Designing a minibinder against Staphylococcus aureus SecA2

The target, from the protein export ATPase SecA2: MLSSIFIKNLSFQFNKDVACVNFKDKQAVVTFLLEQFEKQVALNRKNMQSAYYYNIFVQKVFLKAIDSCWLEQVDYLQQLKASVNQRQNGQRNAIFEYHRVALDSFEVMTRNIKKRMVKNICQSMITFDKEGMPVIHFP

The 66-residue starting binder: MSREERRAAYDELLSSIIRSIENDDADGLMKALIALLALAASGDDGEEAIEVFLRIYEALKRKRRR

This is the structural model for those sequences.
């Protein structure tokens, strides 16, 4: 799970440093990936010449990632509910299955939020409008 | 890491994240995200992570008018 999050979002620096990692040791891999993410964060901070704009950027990245995944979750739950209502089996079994599947889907949502946050940190671009305010372009 | 240690770690992270949002501390937010990703690597997030993200969402919406 964690490695797929980082591999997708860190690919542009990944090749140079990966040759030094002992992939037999899961903890070493996790440490390496977190270090690569920290390096990307430091580059973003450096390239953002204002602490004020950086704070706006980070908070909007968090909000966008959570908001997007929440909308997808609500839509999924509505589709799942419709699907359960169409089944022939006793209503108790259908309702129990809906709750189990719904709970599992919230765990998927939290993983997707983390993936989206990493992606948005690594791949968003900032431009400035006519009034000088930052405009964030999410990937 | 024990179940109770994981819960305490999530509680500490949540407090740190809320404080960072309120104080416009982007460095604190990013540090907390890195810690959250490290917690995810040690086990499933479970119910605690759902609560953490919903509380973050509410704090950000409250700070920024929508």
């Amino acid at each position: 799970m964690l490695s797929s999050i980082f591999i997708k979002n860190l690919s542009f620096q990944f090749n140079k440093d990966v040759a030094c990692v002992n992939f037999k040791d899961k903890q070493a891999v996790v440490t390496f990936l977190l270090e690569q993410f920290e390096k990307q964060v430091a580059l973003n901070r450096k390239n953002m010449q204002s602490a004020y704009y950086y704070n706006i950027f980070v908070q909007k990245v968090f909000l966008k990632a959570i908001d997007s995944c929440w909308l997808e979750q609500v839509d999924y739950l509505q589709q799942l509910k419709a699907s359960v209502n169409q089944r022939q089996n006793g209503q108790r079994n259908a309702i129990f299955e809906y709750h189990r599947v719904a709970l599992d889907s919230f765990e998927v949502m939290t993983r997707n939020i983390k993936k989206r946050m990493v992606k948005n940190i690594c791949q968003s671009m900032i431009t400035f409008d006519k009034e000088g305010m930052p405009v964030i372009h999410f990937p | 890491m024990s179940r109770e240690e994981r819960r305490a770690a999530y509680d500490e992270l949540l407090s740190s994240i809320i404080r960072s949002i309120e104080n416009d501390d982007a460095d604190g937010l990013m540090k907390a995200l890195i810690a959250l990703l490290a917690l995810a690597a040690s086990g499933d997030d479970g119910e605690e992570a759902i609560e953490v993200f919903l509380r973050i969402y509410e704090a950000l919406k409250r700070k920024r008018r929508r």

The target's site is helical, with hydrophobic residues such as F37, F62, I66 and M117 alongside polar R45, Q59, D67 and K114. The binder meets it mainly through helices 2 and 3. All structures and binding changes here are computed predictions, not measurements. Each step mutates the template, the best design so far.

1. Problem: What does I50V do in helix 3? Solution: Predicted binding is essentially unchanged, and the template stays. Valine is one carbon smaller but still reaches target F106 and T110, so that carbon seems dispensable.

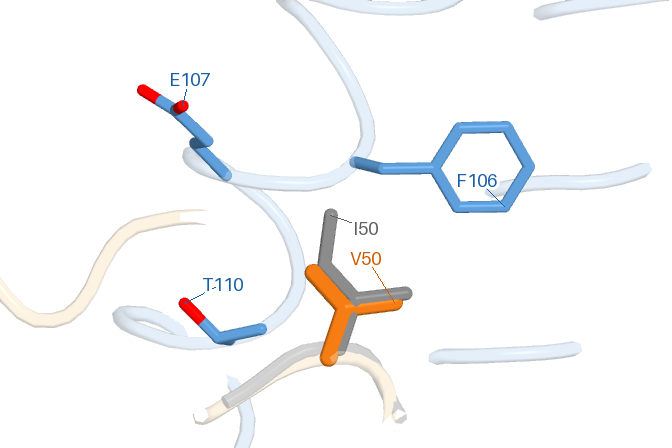
I50V near target F106, E107 and T110, with the old side chain gray, the new orange and target residues blue. Here and below, any dashes link polar atoms that lie close in one sampled model; the text goes by what most predictions agree on, which may be fewer bonds.

2. Problem: How does D27H/G46Y fare? Solution: It is far inferior by the score, with no reliable placement on the target. Helix 2 gives up the aspartate that pairs with target R45, while a loop glycine grazing target E107 becomes bulky. Either could be responsible.

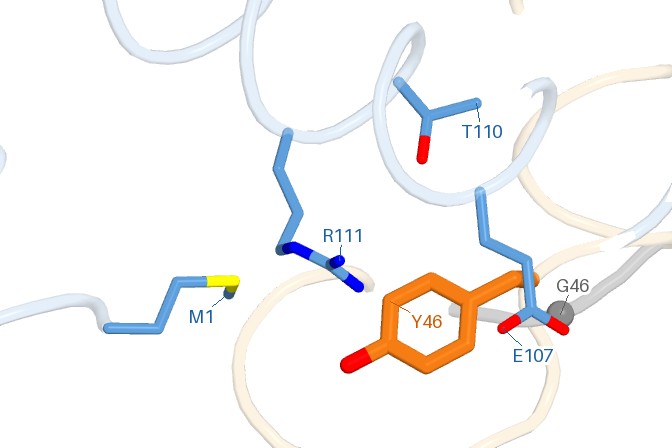
G46Y, overlaid on the template's pose, near target E107, T110 and R111.

3. Problem: What about I56L/R64P, both in helix 3? Solution: Predicted binding is greatly reduced, and the bound arrangement is uncertain. In the template, I56 rests against target I66 and R64 has no lasting contact. Proline may disrupt the helix, though leucine's different shape could also matter.

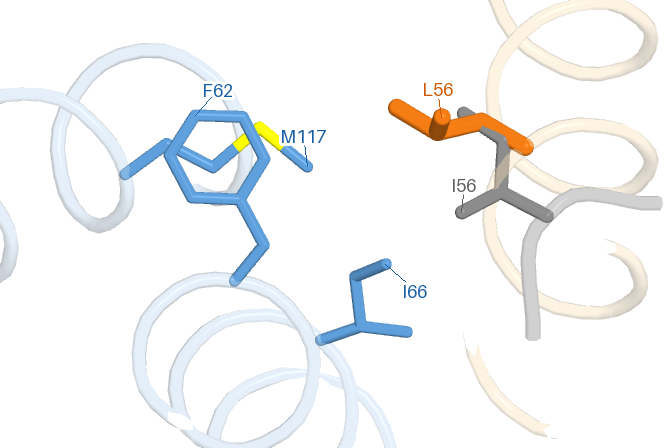
I56L beside target F62, I66 and M117.

4. Problem: What follows from F53M in helix 3? Solution: Predicted binding is reduced. Methionine keeps the ring's contacts with target T110, I113 and K114 but misses I66 and M117, suggesting that a slim, flexible chain fills this space less well.

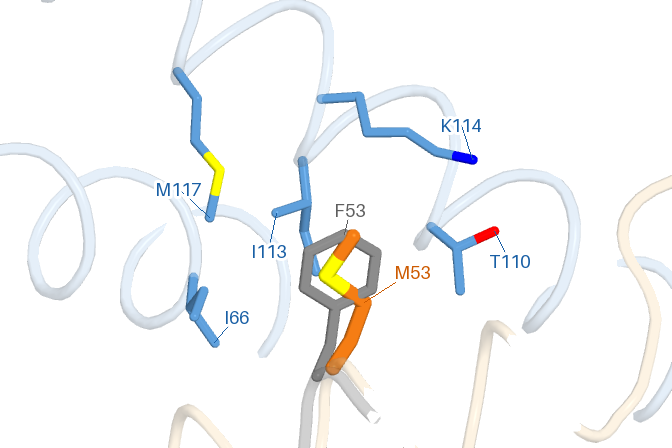
F53M among target I66, T110, I113, K114 and M117.

5. Problem: How does the loop mutation D45S compare? Solution: It is superior by the score and becomes the template. Serine gives up the salt bridge to target K114, and binder D44 takes it over. The neighbour may be better placed, although the contacts alone do not explain the gain.

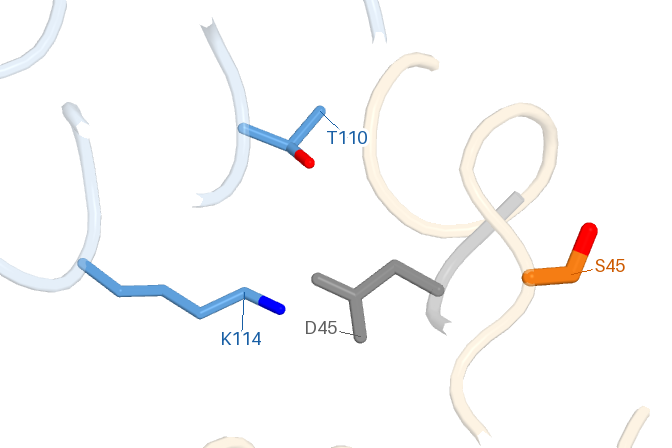
D45S near target T110 and K114.

6. Problem: What does F53V/R64F do to helix 3? Solution: The pair reduces predicted binding. Of the ring's target partners, valine keeps only I113. F64 touches target Q59, K60 and L63, where arginine met only L63, but binder I21 loses its backbone hydrogen bond to target Q59. Given step 4, the missing ring at 53 is a likely contributor.

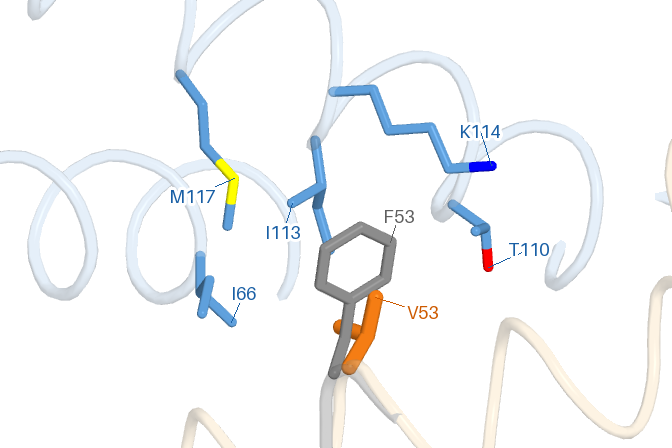
F53V among target I66, T110, I113, K114 and M117.

7. Problem: How does L33R/A41G play out in helix 2? Solution: Predicted binding is sharply reduced, and no dependable complex emerges. Binder L33 lies against target F37, F62 and M117, an oily setting probably ill suited to a charge. Replacing A41, which touches target V30, with glycine may also loosen the helix.

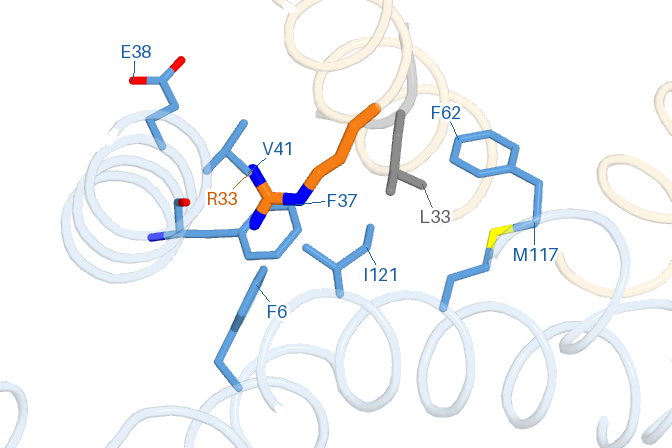
L33R, overlaid on the template's pose, near target F37, F62 and M117.

8. Problem: What happens with F53Q? Solution: The variant is far inferior by the score and cannot be placed with confidence. Glutamine is about methionine's size but polar, so the larger penalty suggests that the patch around target I66 and I113 favors a hydrophobic partner.

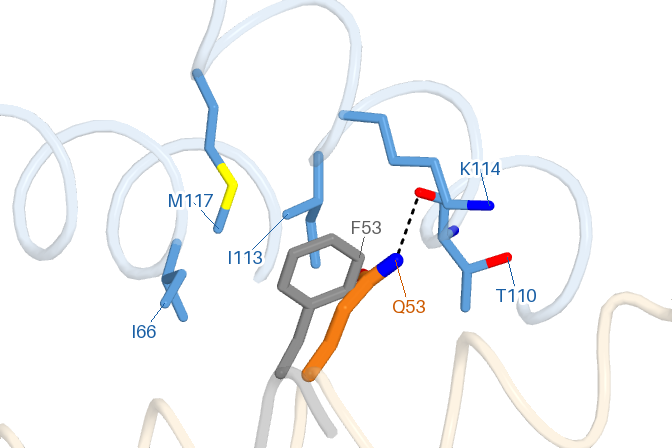
F53Q among target I66, T110, I113, K114 and M117.

9. Problem: What comes of L33M/I34F in helix 2? Solution: Predicted binding is improved, and both mutations enter the template. M33 keeps target F62 and M117 but leaves F37, while binder F34 keeps target F37 and leaves E38. Farther away, binder Y57 reaches target W70, and binder R64 hydrogen-bonds to target Q59. The hydrophobic face may fit better, but neither mutation can be credited alone.

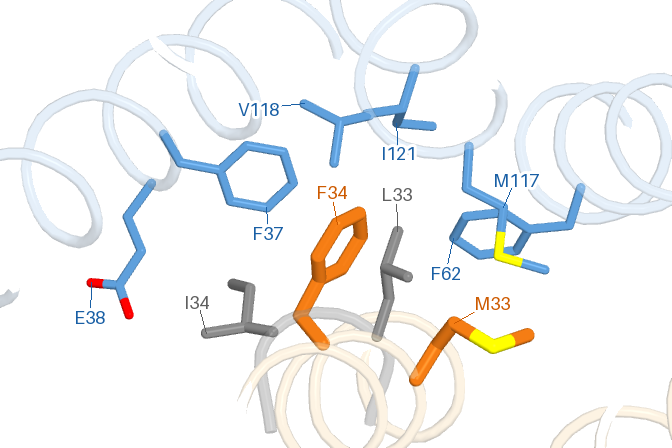
L33M/I34F near target F37, E38, F62 and M117.

10. Problem: How does L37A/A41E fare in the same helix? Solution: It improves predicted binding and is carried forward. A37 touches target K114, as leucine did. E41 lies along that lysine and forms a salt bridge with it, where alanine only brushed it. The charge pairing plausibly helps, perhaps with room made by the smaller residue at 37.

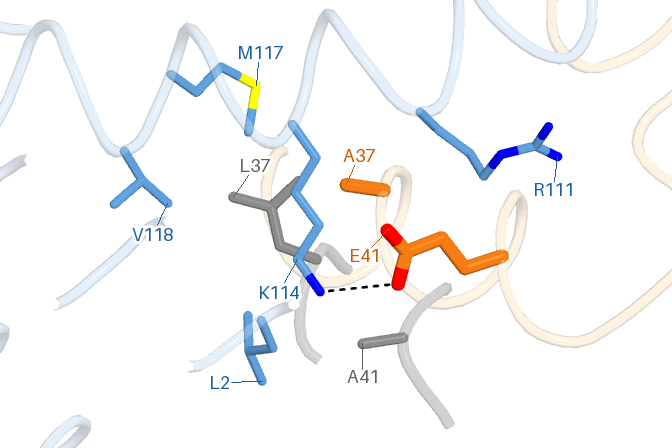
L37A/A41E near target R111, K114, M117 and V118.

11. Problem: What is the effect of D24Y/F34W? Solution: Predicted binding is heavily reduced, leaving no trustworthy pose. The template's loop residue D24 hydrogen-bonds to target N55, and its F34 now nestles among target F37, F62, M117, V118 and I121. Tyrosine may break the bond, or tryptophan may overfill the pocket.

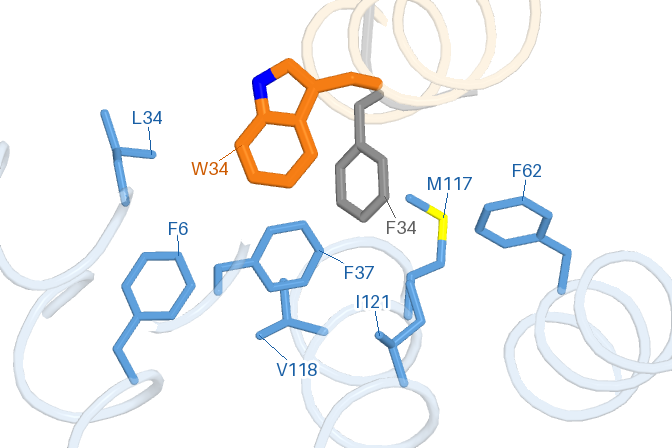
F34W, overlaid on the template's pose, among target F37, F62, M117, V118 and I121.

12. Problem: Where does D27W/K63N land? Solution: It is far inferior by the score, with its docking unresolved. Binder K63 only skims target Q59, whereas D27 forms a salt bridge to target R45 that tryptophan cannot make. That loss is a suspect here and in step 2, but neither step isolates it.

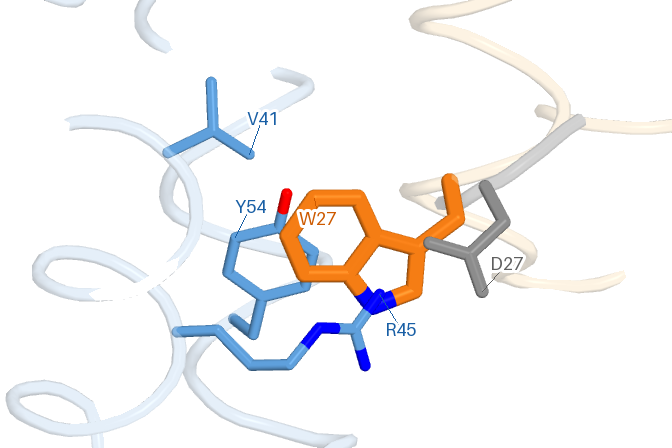
D27W, overlaid on the template's pose, near target V41, R45 and Y54.

13. Problem: What does E41A/R64Y change? Solution: Predicted binding is reduced. Alanine forfeits the salt bridge to target K114. Tyrosine preserves the hydrogen bond to target Q59 but loses touch with L63, and binder F53 slips off target I66. This fits a useful role for E41 without proving it.

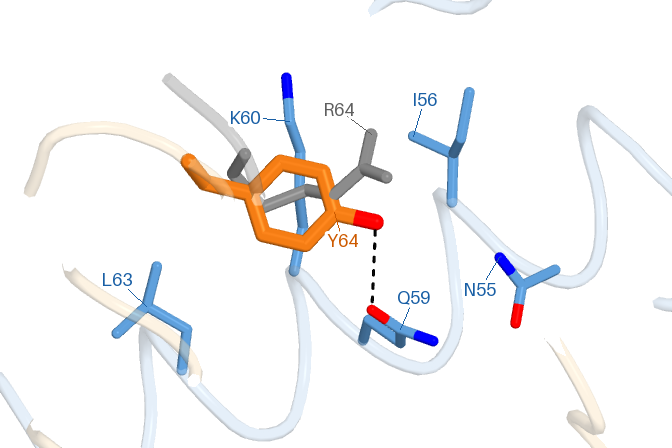
R64Y beside target Q59, K60 and L63.

14. Problem: How does E47R in helix 3 compare? Solution: The two are about level by the score, so the template keeps glutamate. Neither side chain steadily engages the target, which probably explains why reversing the charge matters so little.

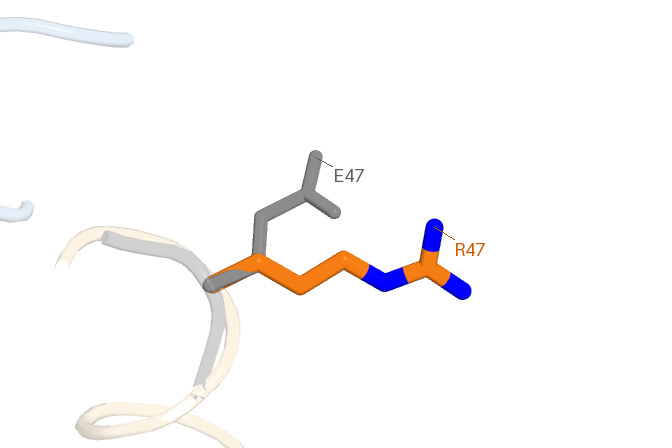
E47R, with no target residue close enough to draw.

15. Problem: What results from E41I/L60I? Solution: Predicted binding is much reduced, and the binder's position is unclear. Isoleucine at 41 cannot pair with the charge of target K114. At 60, branching nearer the backbone may spoil the fit that leucine has against target Q59, F62 and L63.

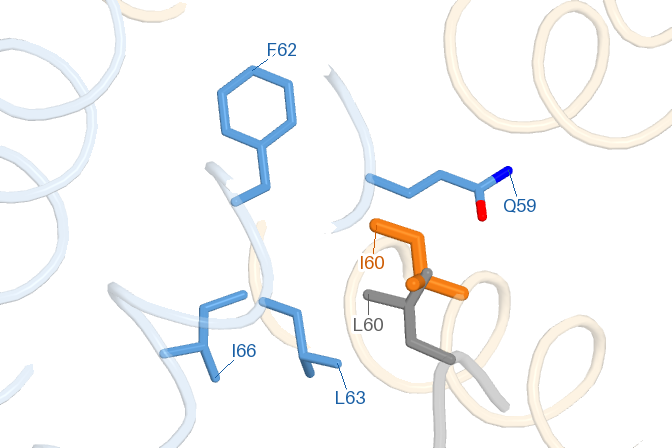
L60I beside target Q59, F62, L63 and I66.

16. Problem: What does M33L/I50L do? Solution: It is far inferior by the score. Position 33 still touches target F62, and 50 still touches target F106, yet binder F34 loses target I121 and binder F53 loses target I66. Small shape changes may shift both rings, though the contacts hardly explain so large a drop.

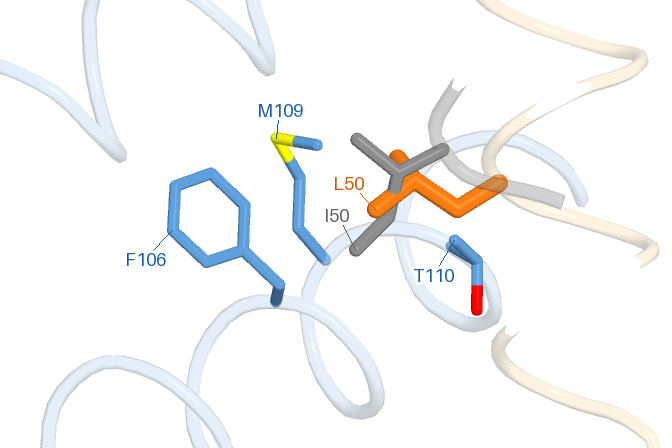
I50L near target F106, M109 and T110.

The best design is the template from step 10, carrying L33M/I34F/L37A/A41E/D45S. Its predicted binding is greatly improved over the start, and its interface is modelled with confidence.

Final sequence: MSREERRAAYDELLSSIIRSIENDDADGLMKAMFALAALAESGDSGEEAIEVFLRIYEALKRKRRR

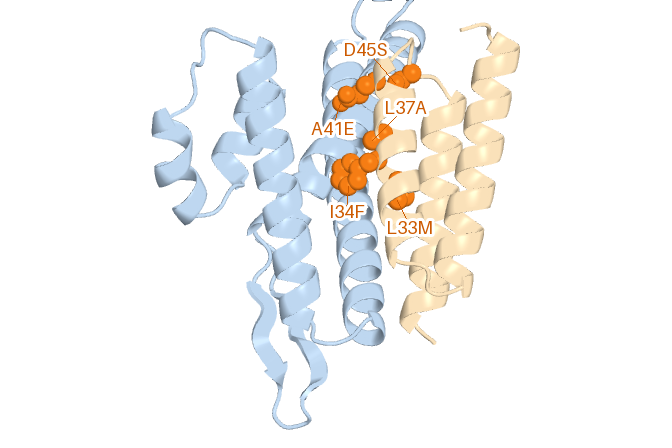
The final complex, with the target pale blue, the binder pale orange and side chains that differ from the start as orange spheres.

The predictions favor a closely fitted hydrophobic face. The clearest case is binder F53, against target I66, T110 and I113: every replacement tried is inferior by the score. In helix 2, they favor M33 and F34 together around target F62 and F37, beside the unmutated binder L29 and M30. In helix 3, L60 rests on target F62 and L63, and position 50 accepts isoleucine or valine.

Around that face, the favored design pairs acidic D27 and E41 with target R45 and K114, with a small A37 and a neutral S45. Binder D24, Y57 and R64 hydrogen-bond to target N55, D67 and Q59, respectively, though none of these polar links is tested alone. The predictions argue against a polar residue at binder position 53. Less directly, paired mutations warn against a charge at 33, tryptophan at 34, removing the acids at 27 and 41, putting proline or glycine in the helices, and assuming that leucine and isoleucine are interchangeable.